Target, the Orn/Lys/Arg decarboxylase C-terminal domain-containing protein from a Lachnospiraceae bacterium: MTIYEAMTAPYEDIGMQEAEGRIPAETVCIYPPDIPVLIPGEIIRKEDMEEIRRAMESGRRVTGIYGGRIRVVKQ

Starting binder, a nanobody: QVQLQESGGGLVQAGGSLRLSCAASGSITDDDYVGWYRQAPGKQREFVAISLYLRPRYAGSVKGRFTISRDNAKNTVYLQMNSLEPEDTAVYYCNVYKDNVQYWGQGTQVTVSA

Backbone model:
């Protein structure tokens, strides 16, 4: 799925534990510096979610996750 | 305290290749984030590539052409740049995030001529 298709498709917000195998509708970044870990249109891998959890546990800033939920393209 | 020194930049024709190196004065481990950013004249510094714990990530504009790697035994980070385009012209900066501190190199100029 292209970036444009993912960013403009119908979406839903899901919990982080349900994210693997889904397609992000928004970029998720880790700071510092600006590190795009989830990219719209690309399938979310287990490794991506583990990297995000490690960053959050270490107190790093993560954008694109709100209340523990990630915006993904509706199946 | 980590000091970073980039090398390997230069002038190259479109379609060519360059390999950048970033030598670190301190220890780099798998827990450290190491990456490359670039800044073209008149633009903001932008993400190029990063070696994360489990897998590397790339900017969309360089995916498939650039490869980041690291050799922790040598405290060195590499960026292999293939199929270079004039739009890749920039100063390339090495970045290390270690123990909640960012370290930046001085940059190396890459110029891609048509």
């Amino acid at each position: 799925m292209t970036i444009y298709e993912a960013m403009t498709a119908p979406y839903e917000d899901i919990g982080m534990q349900e994210a693997e195998g889904r397609i992000p509708a928004e970029t998720v970044c880790i700071y510092p510096p600006d590190i795009p870990v989830l990219i719209p249109g690309e399938i979310i891998r287990k490794e991506d979610m583990e990297e995000i959890r490690r960053a959050m546990e270490s107190g790093r800033r993560v954008t694109g996750i709100y209340g523990g939920r990630i915006r993904v393209v509706k199946q | 305290q980590v000091q970073l020194q980039e090398s390997g930049g230069g002038l190259v024709q479109a379609g060519g290749s360059l390999r950048l190196s970033c030598a670190a004065s301190g220890s780099i481990t798998d827990d450290d984030y190491v990456g490359w950013y670039r800044q073209a004249p008149g633009k903001q510094r932008e993400f190029v590539a990063i070696s994360l714990y489990l897998r590397p990530r790339y900017a969309g504009s360089v995916k498939g052409r650039f490869t980041i790697s690291r050799d922790n035994a040598k405290n060195t980070v590499y960026l292999q740049m293939n199929s270079l385009e004039p739009e890749d012209t920039a100063v390339y900066y090495c970045n290390v995030y270690k123990d909640n501190v960012q370290y930046w190199g001085q940059g190396t100029q890459v110029t891609v001529s048509a």

Residues are numbered straight along each chain as shown, so the nanobody numbers may not match antibody schemes. The effects on binding described here are estimates from modeled structures, and no experiment has tested them.

The site on the target combines a greasy strip with a highly charged helix. Pro32, Pro33, Ile35, Pro36 and Val37 form the strip, along a loop and a short strand. Beside it, the helix presents Glu47, Asp48, Glu50 and Glu51, with Arg54 further along. Glu42, Arg45 and Arg60 add charge from nearby loops. A binder here has to cover nonpolar surface while finding partners for both acids and bases.

The starting nanobody does some of each. In CDR1, Asp31 forms a salt bridge with the target's Arg54, and Tyr33 lies against Ile35, Glu51 and Arg60. In CDR2, Ile50 and Leu52 cover Ile35, while Arg55 and Arg57 pair with acids. Tyr97 and Gln102 in CDR3 rest on the proline loop, helped by framework residues Tyr37 and Phe47. Each step below changes one or two binder residues in the best design so far.

The first step is Leu52→Gly plus Leu54→Tyr, both in CDR2. Leu52 sits against the target's Ile35 and Glu51, and Leu54 against Glu47 and Glu50. The pair is predicted to bind better, so it is carried forward. Gly52 has no side chain to offer and makes no steady contact, but Tyr54 reaches Glu50, Glu51 and Arg54, with a hydrogen bond to Arg54. The binder's Arg57 also gains salt bridges with Asp48 and Glu51, while Asp31 loses its own with Arg54. A likely reason is that tyrosine, larger than leucine and able to hydrogen-bond, suits this charged helix better. The two substitutions arrive together, though, so their shares can't be separated.

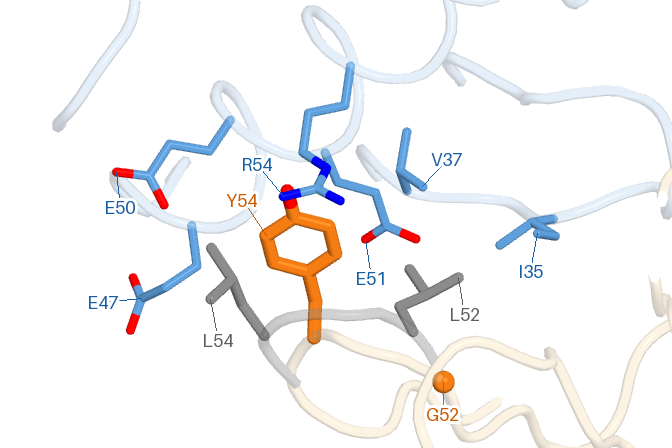
Leu52→Gly plus Leu54→Tyr beside target residues Ile35, Glu50, Glu51 and Arg54, with the old side chains in gray, the new ones in orange and the target's residues in blue. Dashes in these pictures mark polar contacts in a single prediction; a bond that most other predictions lack is treated as absent in the text.

The next step stays in CDR2 with Tyr53→Arg. Tyr53 lies against the target's Arg54, and its backbone hydrogen-bonds to Glu51. This single substitution ranks far higher, and it becomes part of the best design so far. The result is surprising at first sight, because Arg53 now rests on Arg54, and two positive charges close together should repel. Neighboring contacts improve a little: Tyr33 reaches Pro33 and Tyr54 reaches Glu47. The many acids on this helix may make a positive charge welcome overall, but the direct contacts don't explain so large a gain.

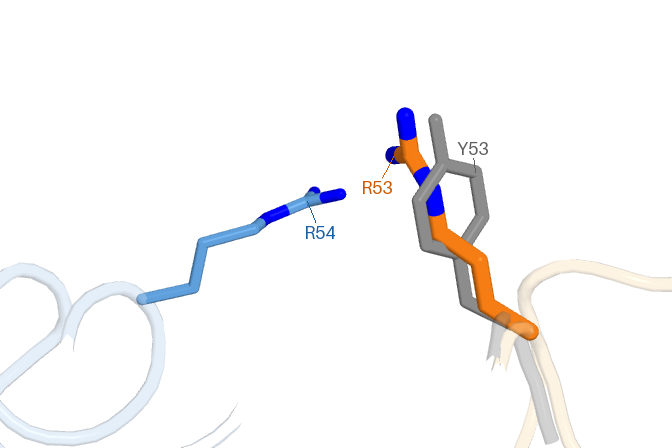
Tyr53→Arg, next to the target's Arg54.

Now Tyr54→His plus Tyr97→Ala. Tyr54 covers Glu47, Glu50 and Glu51 on the target's helix, while Tyr97, in CDR3, covers Pro32, Pro33 and Arg60. The double substitution is predicted to bind far worse, and the best design so far is unchanged. The model doesn't settle on a placement for the new binder, so there are no new contacts to read. Both changes remove bulk, and alanine removes an entire aromatic ring from the proline loop, which may be part of the trouble. Which substitution matters more is left open.

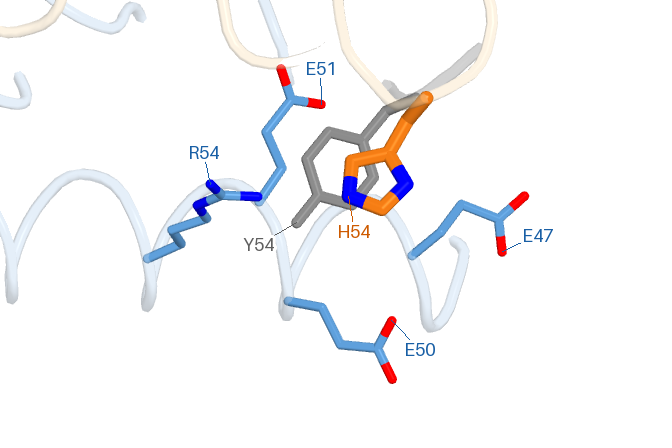
Tyr54→His near the target's Glu47, Glu50, Glu51 and Arg54.

Position 54 changes again in Tyr54→Val plus Arg55→Gly. Tyr54 has the same three glutamates as neighbors. Arg55 forms salt bridges with the target's Glu42 and Asp48, although it also sits close to Arg45, a like charge. This pair is expected to reduce affinity sharply, and it is set aside. Again the modelled complex has no dependable arrangement. The substitutions take away a large polar aromatic and a positive charge that faces acids, a plausible cause, but the pair can't say which loss counts for more.

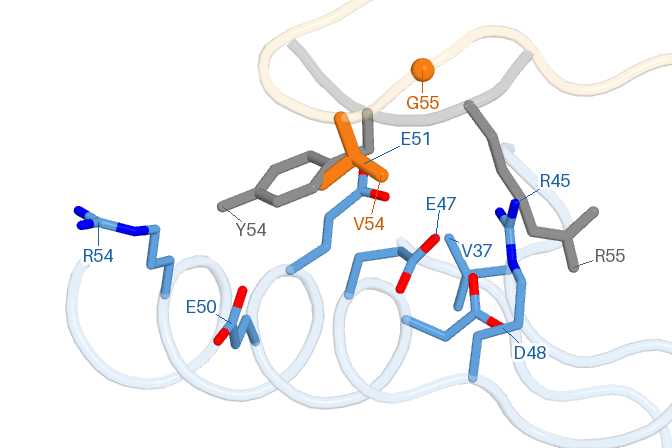
Tyr54→Val plus Arg55→Gly, facing target residues Glu47, Asp48, Glu50, Glu51 and Arg45.

A close relative follows: Tyr54→Val plus Arg55→Leu. The starting contacts are the same, but position 55 now receives a sizable greasy side chain instead of none. The outcome is equally poor: this version ranks far lower, and the best design so far stands. No reliable pose emerges here either. Leucine restores bulk but not charge, so it can't replace salt bridges to Glu42 and Asp48. That fits the result, with the caveat that Val54 is present in both pairs.

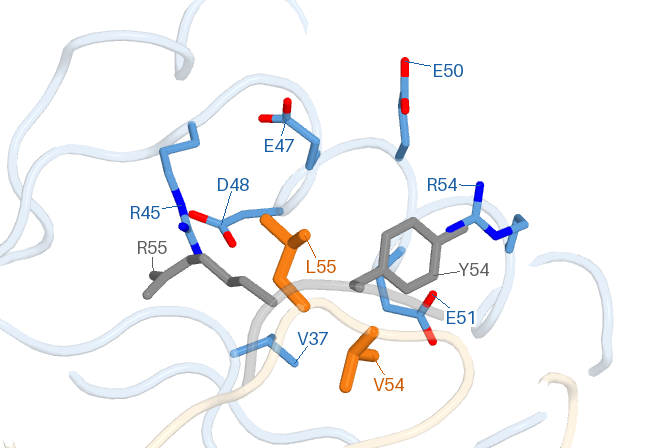
Arg55→Leu plus Tyr54→Val, with the target's Arg45, Glu47, Asp48, Glu50 and Glu51.

Attention moves to the two ends of CDR2 with Ile50→Phe plus Arg57→Tyr. Ile50 covers the target's Pro33 and Ile35. Arg57 lies along Val37, hydrogen-bonds to that residue's backbone, and forms salt bridges with Asp48 and Glu51. The pair is predicted to bind far better and is carried forward. Phe50 covers Ile35 and Glu51, while Tyr57 sits on Val37 and Asp48 and hydrogen-bonds to Asp48. The salt bridges of Arg57 are gone, and so is Tyr33's hydrogen bond to Glu51, though Tyr33 now lies on Arg54. Perhaps two aromatic rings suit the greasy strand well enough to outweigh the lost charge pairs, but the pair doesn't show how the gain is divided.

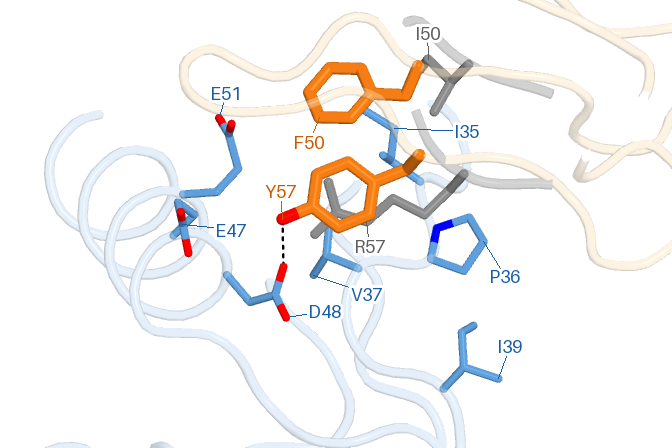
Ile50→Phe plus Arg57→Tyr against the target's Ile35, Val37, Asp48 and Glu51.

Phe50→Met tests that first position alone. Phe50 touches Ile35 and Glu51 on the target, and methionine is also nonpolar, but slim and flexible. The substitution is expected to reduce affinity greatly, so Phe50 stays. Met50 keeps Ile35 and loses Glu51. Elsewhere the changes are mixed: Tyr33 regains a hydrogen bond to Glu51, while Trp104 comes away from Pro33. A broad, rigid ring probably fills this spot better than a flexible chain, though the contact changes look small for so large a drop.

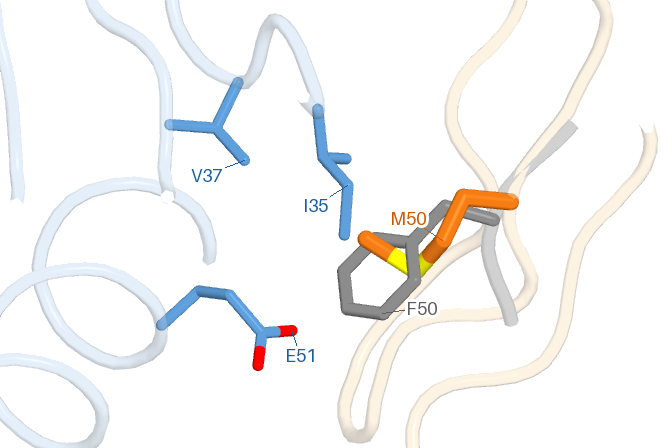
Phe50→Met, with the target's Ile35, Val37 and Glu51.

The next step is Tyr54→His on its own. Tyr54 still spans the target's Glu47, Glu50 and Glu51. The single substitution ranks lower, a plain loss rather than a severe one, and tyrosine is retained. His54 lies against Glu47 and Glu50 and gains a hydrogen bond to Glu50, but it no longer reaches Glu51. The smaller ring seems to cover less of the helix, and the new hydrogen bond doesn't make up for it in the prediction.

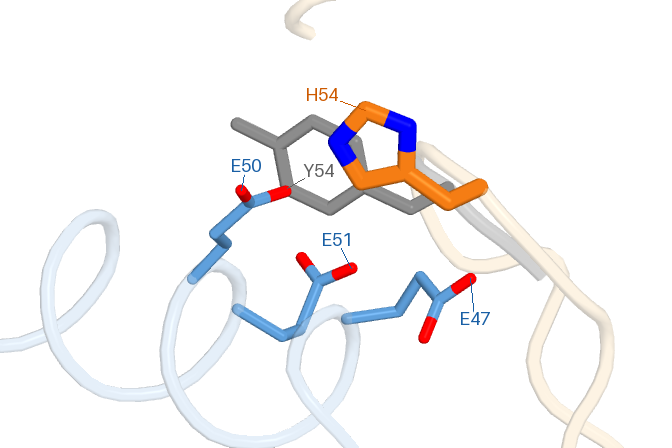
Tyr54→His over the target's Glu47, Glu50 and Glu51.

Phe50→Tyr plus Tyr97→Phe is almost an exchange of hydroxyl groups: one ring gains one, the other loses one. Phe50 sits on the target's Ile35 and Glu51, and Tyr97 on Pro32 and Arg60. The pair is predicted to bind worse, and neither substitution is kept. Yet the contacts look healthy. Tyr50 keeps its neighbors and adds hydrogen bonds to Glu51 and Arg54, while Phe97 keeps both of its own. One possibility is the cost of placing a polar hydroxyl near greasy Ile35, but the contacts themselves don't account for the loss.

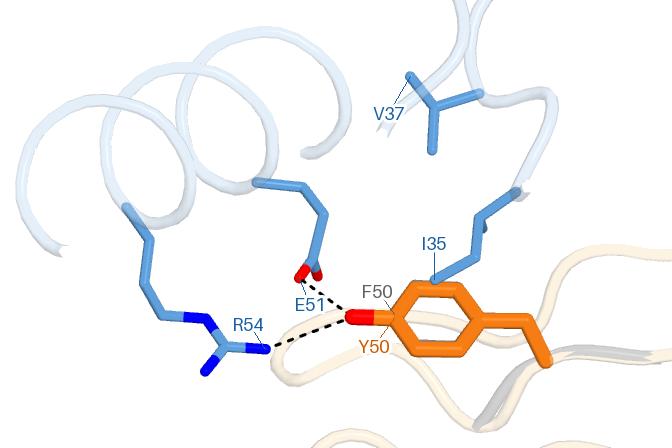
Phe50→Tyr, with the target's Ile35, Glu51 and Arg54.

Tyr57→Val isolates the other end of CDR2. Tyr57 rests on the target's Val37 and Asp48 and hydrogen-bonds to Asp48. This version ranks far lower, and the best design so far keeps its tyrosine. The model finds no trustworthy placement for the changed binder. Valine is greasy enough for Val37, but it is small and has no side-chain group to hydrogen-bond with Asp48, which likely explains at least part of the drop.

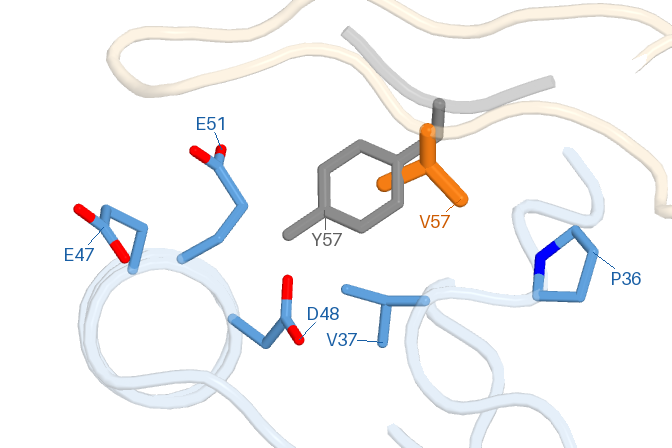
Tyr57→Val beside the target's Val37 and Asp48.

In CDR1, Tyr33→His replaces a residue that lies against the target's Arg54 and Arg60. The substitution is predicted to bind worse, and it goes no further. His33 forms hydrogen bonds to Glu51 and Arg60 and still touches Arg60, and Asp31 recovers its salt bridge with Arg54. What disappears is Tyr33's own cover over Arg54. The smaller ring may simply bury less surface, a loss that the added polar contacts don't offset in the model.

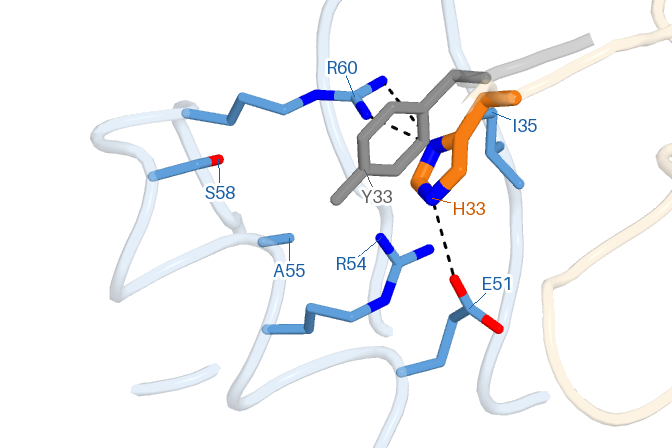
Tyr33→His near target residues Glu51, Arg54 and Arg60.

Arg55→Asn plus Asn100→Leu joins CDR2 to CDR3. Arg55 forms a salt bridge with the target's Asp48 and lies close to Arg45, while Asn100 makes only a glancing contact with Ser58. The pair is expected to reduce affinity by a wide margin, leaving the best design so far as it was. With no settled pose, the new contacts are unknown. Asparagine is shorter than arginine and uncharged, so losing the pairing with Asp48 is a reasonable suspect. Leu100 can't be cleared, however.

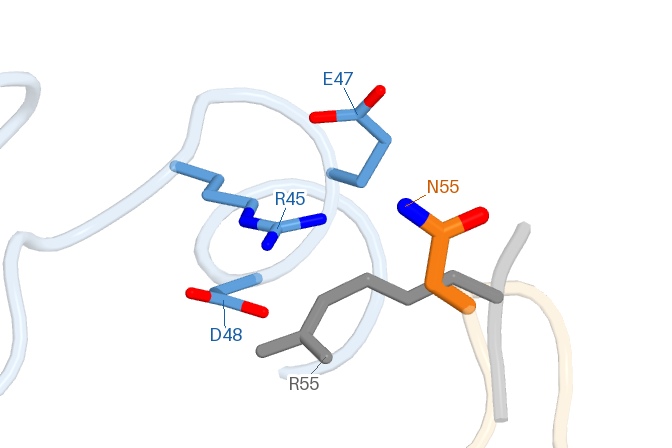
Arg55→Asn, laid onto the earlier design's pose, with the target's Arg45, Glu47 and Asp48.

Tyr33→Met plus Asn95→Lys returns to CDR1 and adds a charge in CDR3. Tyr33 covers the target's Arg54 and Arg60, and Asn95 touches Pro33. The double substitution ranks far lower and is dropped. Met33 keeps only Arg60. Lys95 stays on Pro33 and adds a hydrogen bond to the backbone of Pro32, but Tyr37 loses its own to the backbone of Asp34. Replacing an aromatic ring with a flexible chain probably hurts at position 33, though the effect of Lys95 is not separated from it.

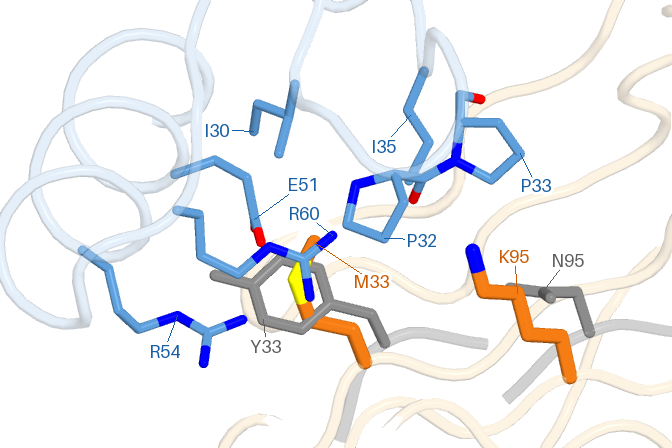
Tyr33→Met plus Asn95→Lys, around the target's Pro32, Pro33, Arg54 and Arg60.

Tyr54→Thr asks whether a small polar residue will do where tyrosine covers the target's Glu47, Glu50 and Glu51. It is predicted to bind worse, so Tyr54 remains. Thr54 just grazes Glu47 and Glu51 and misses Glu50, while Phe47 picks up Ile35. Threonine has a hydroxyl but little reach, which suggests that size matters here as well as polarity.

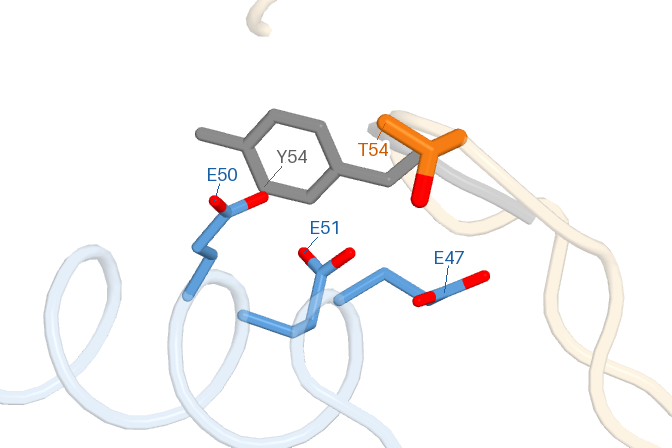
Tyr54→Thr beneath the target's Glu47, Glu50 and Glu51.

Gly52→Tyr plus Tyr97→Trp adds bulk at two places. Gly52 has only a slight contact with the target's Glu51, and Tyr97 lies on Pro32 and Arg60. The pair is expected to reduce affinity strongly, and it is not adopted. The modelled interface doesn't hold a clear arrangement. Large side chains may not fit where the existing surfaces already meet closely, but either one could be responsible.

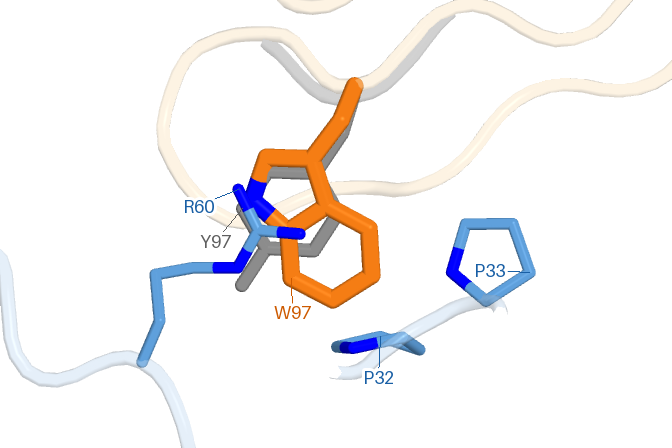
Tyr97→Trp, laid onto the earlier design's pose, with the target's Pro32, Pro33 and Arg60.

The last step is Tyr54→Ile plus Tyr57→His. Tyr54 covers the three glutamates, and Tyr57 sits on the target's Val37 and Asp48 with its hydrogen bond to Asp48. This pair ranks far lower, and the best design so far holds. Once more there is no dependable pose to examine. Isoleucine has no polar group to offer the acidic helix, and histidine is smaller than tyrosine, so both may contribute.

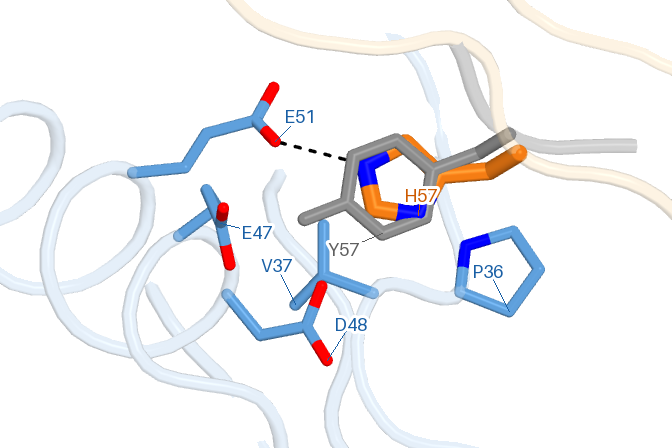
Tyr57→His plus Tyr54→Ile, near the target's Val37, Glu47, Asp48, Glu50 and Glu51.

The overall best is therefore the design that gained Phe50 and Tyr57, on top of Gly52, Arg53 and Tyr54. It is predicted to bind far better than the starting nanobody.

Final design: QVQLQESGGGLVQAGGSLRLSCAASGSITDDDYVGWYRQAPGKQREFVAFSGRYRPYYAGSVKGRFTISRDNAKNTVYLQMNSLEPEDTAVYYCNVYKDNVQYWGQGTQVTVSA

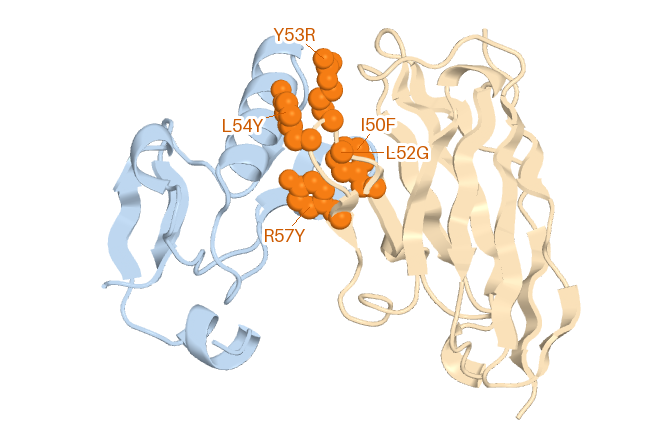
The whole final complex, with the target in pale blue, the binder in pale orange and the side chains that differ from the start as orange spheres.

What does this target want from a binder? The predictions favor aromatic side chains across the middle of the site. Position 54 is the best tested: tyrosine covers the acidic helix, and histidine or threonine alone does worse. Valine and isoleucine also fail there, though only in pairs. Position 57 favors tyrosine, which combines cover over Val37 with a hydrogen bond to Asp48, and valine alone is much worse. Position 50 favors phenylalanine against Ile35, with methionine a poor substitute and tyrosine doubtful. Position 33 favors tyrosine over histidine, and probably over methionine.

Charge matters too. Arg53 brings a large predicted gain on its own, even beside the target's Arg54, for reasons the contacts leave unclear. Arg55 faces Asp48, and every pair that removes it does far worse, so keeping it is the cautious choice. Tyr97 on the proline loop deserves similar care, since alanine, phenylalanine and tryptophan all appear in losing pairs. Gly52 seems best left small, on equally indirect evidence. The framework contacts from Tyr37, Phe47, Lys63 and Trp104 are never substituted, so their worth is untested even in the model.

The things to avoid are small or flexible replacements for the central aromatics, and the loss of positive charge opposite the acids. A new hydrogen bond is also no guarantee: several substitutions gain one and are still predicted to bind worse.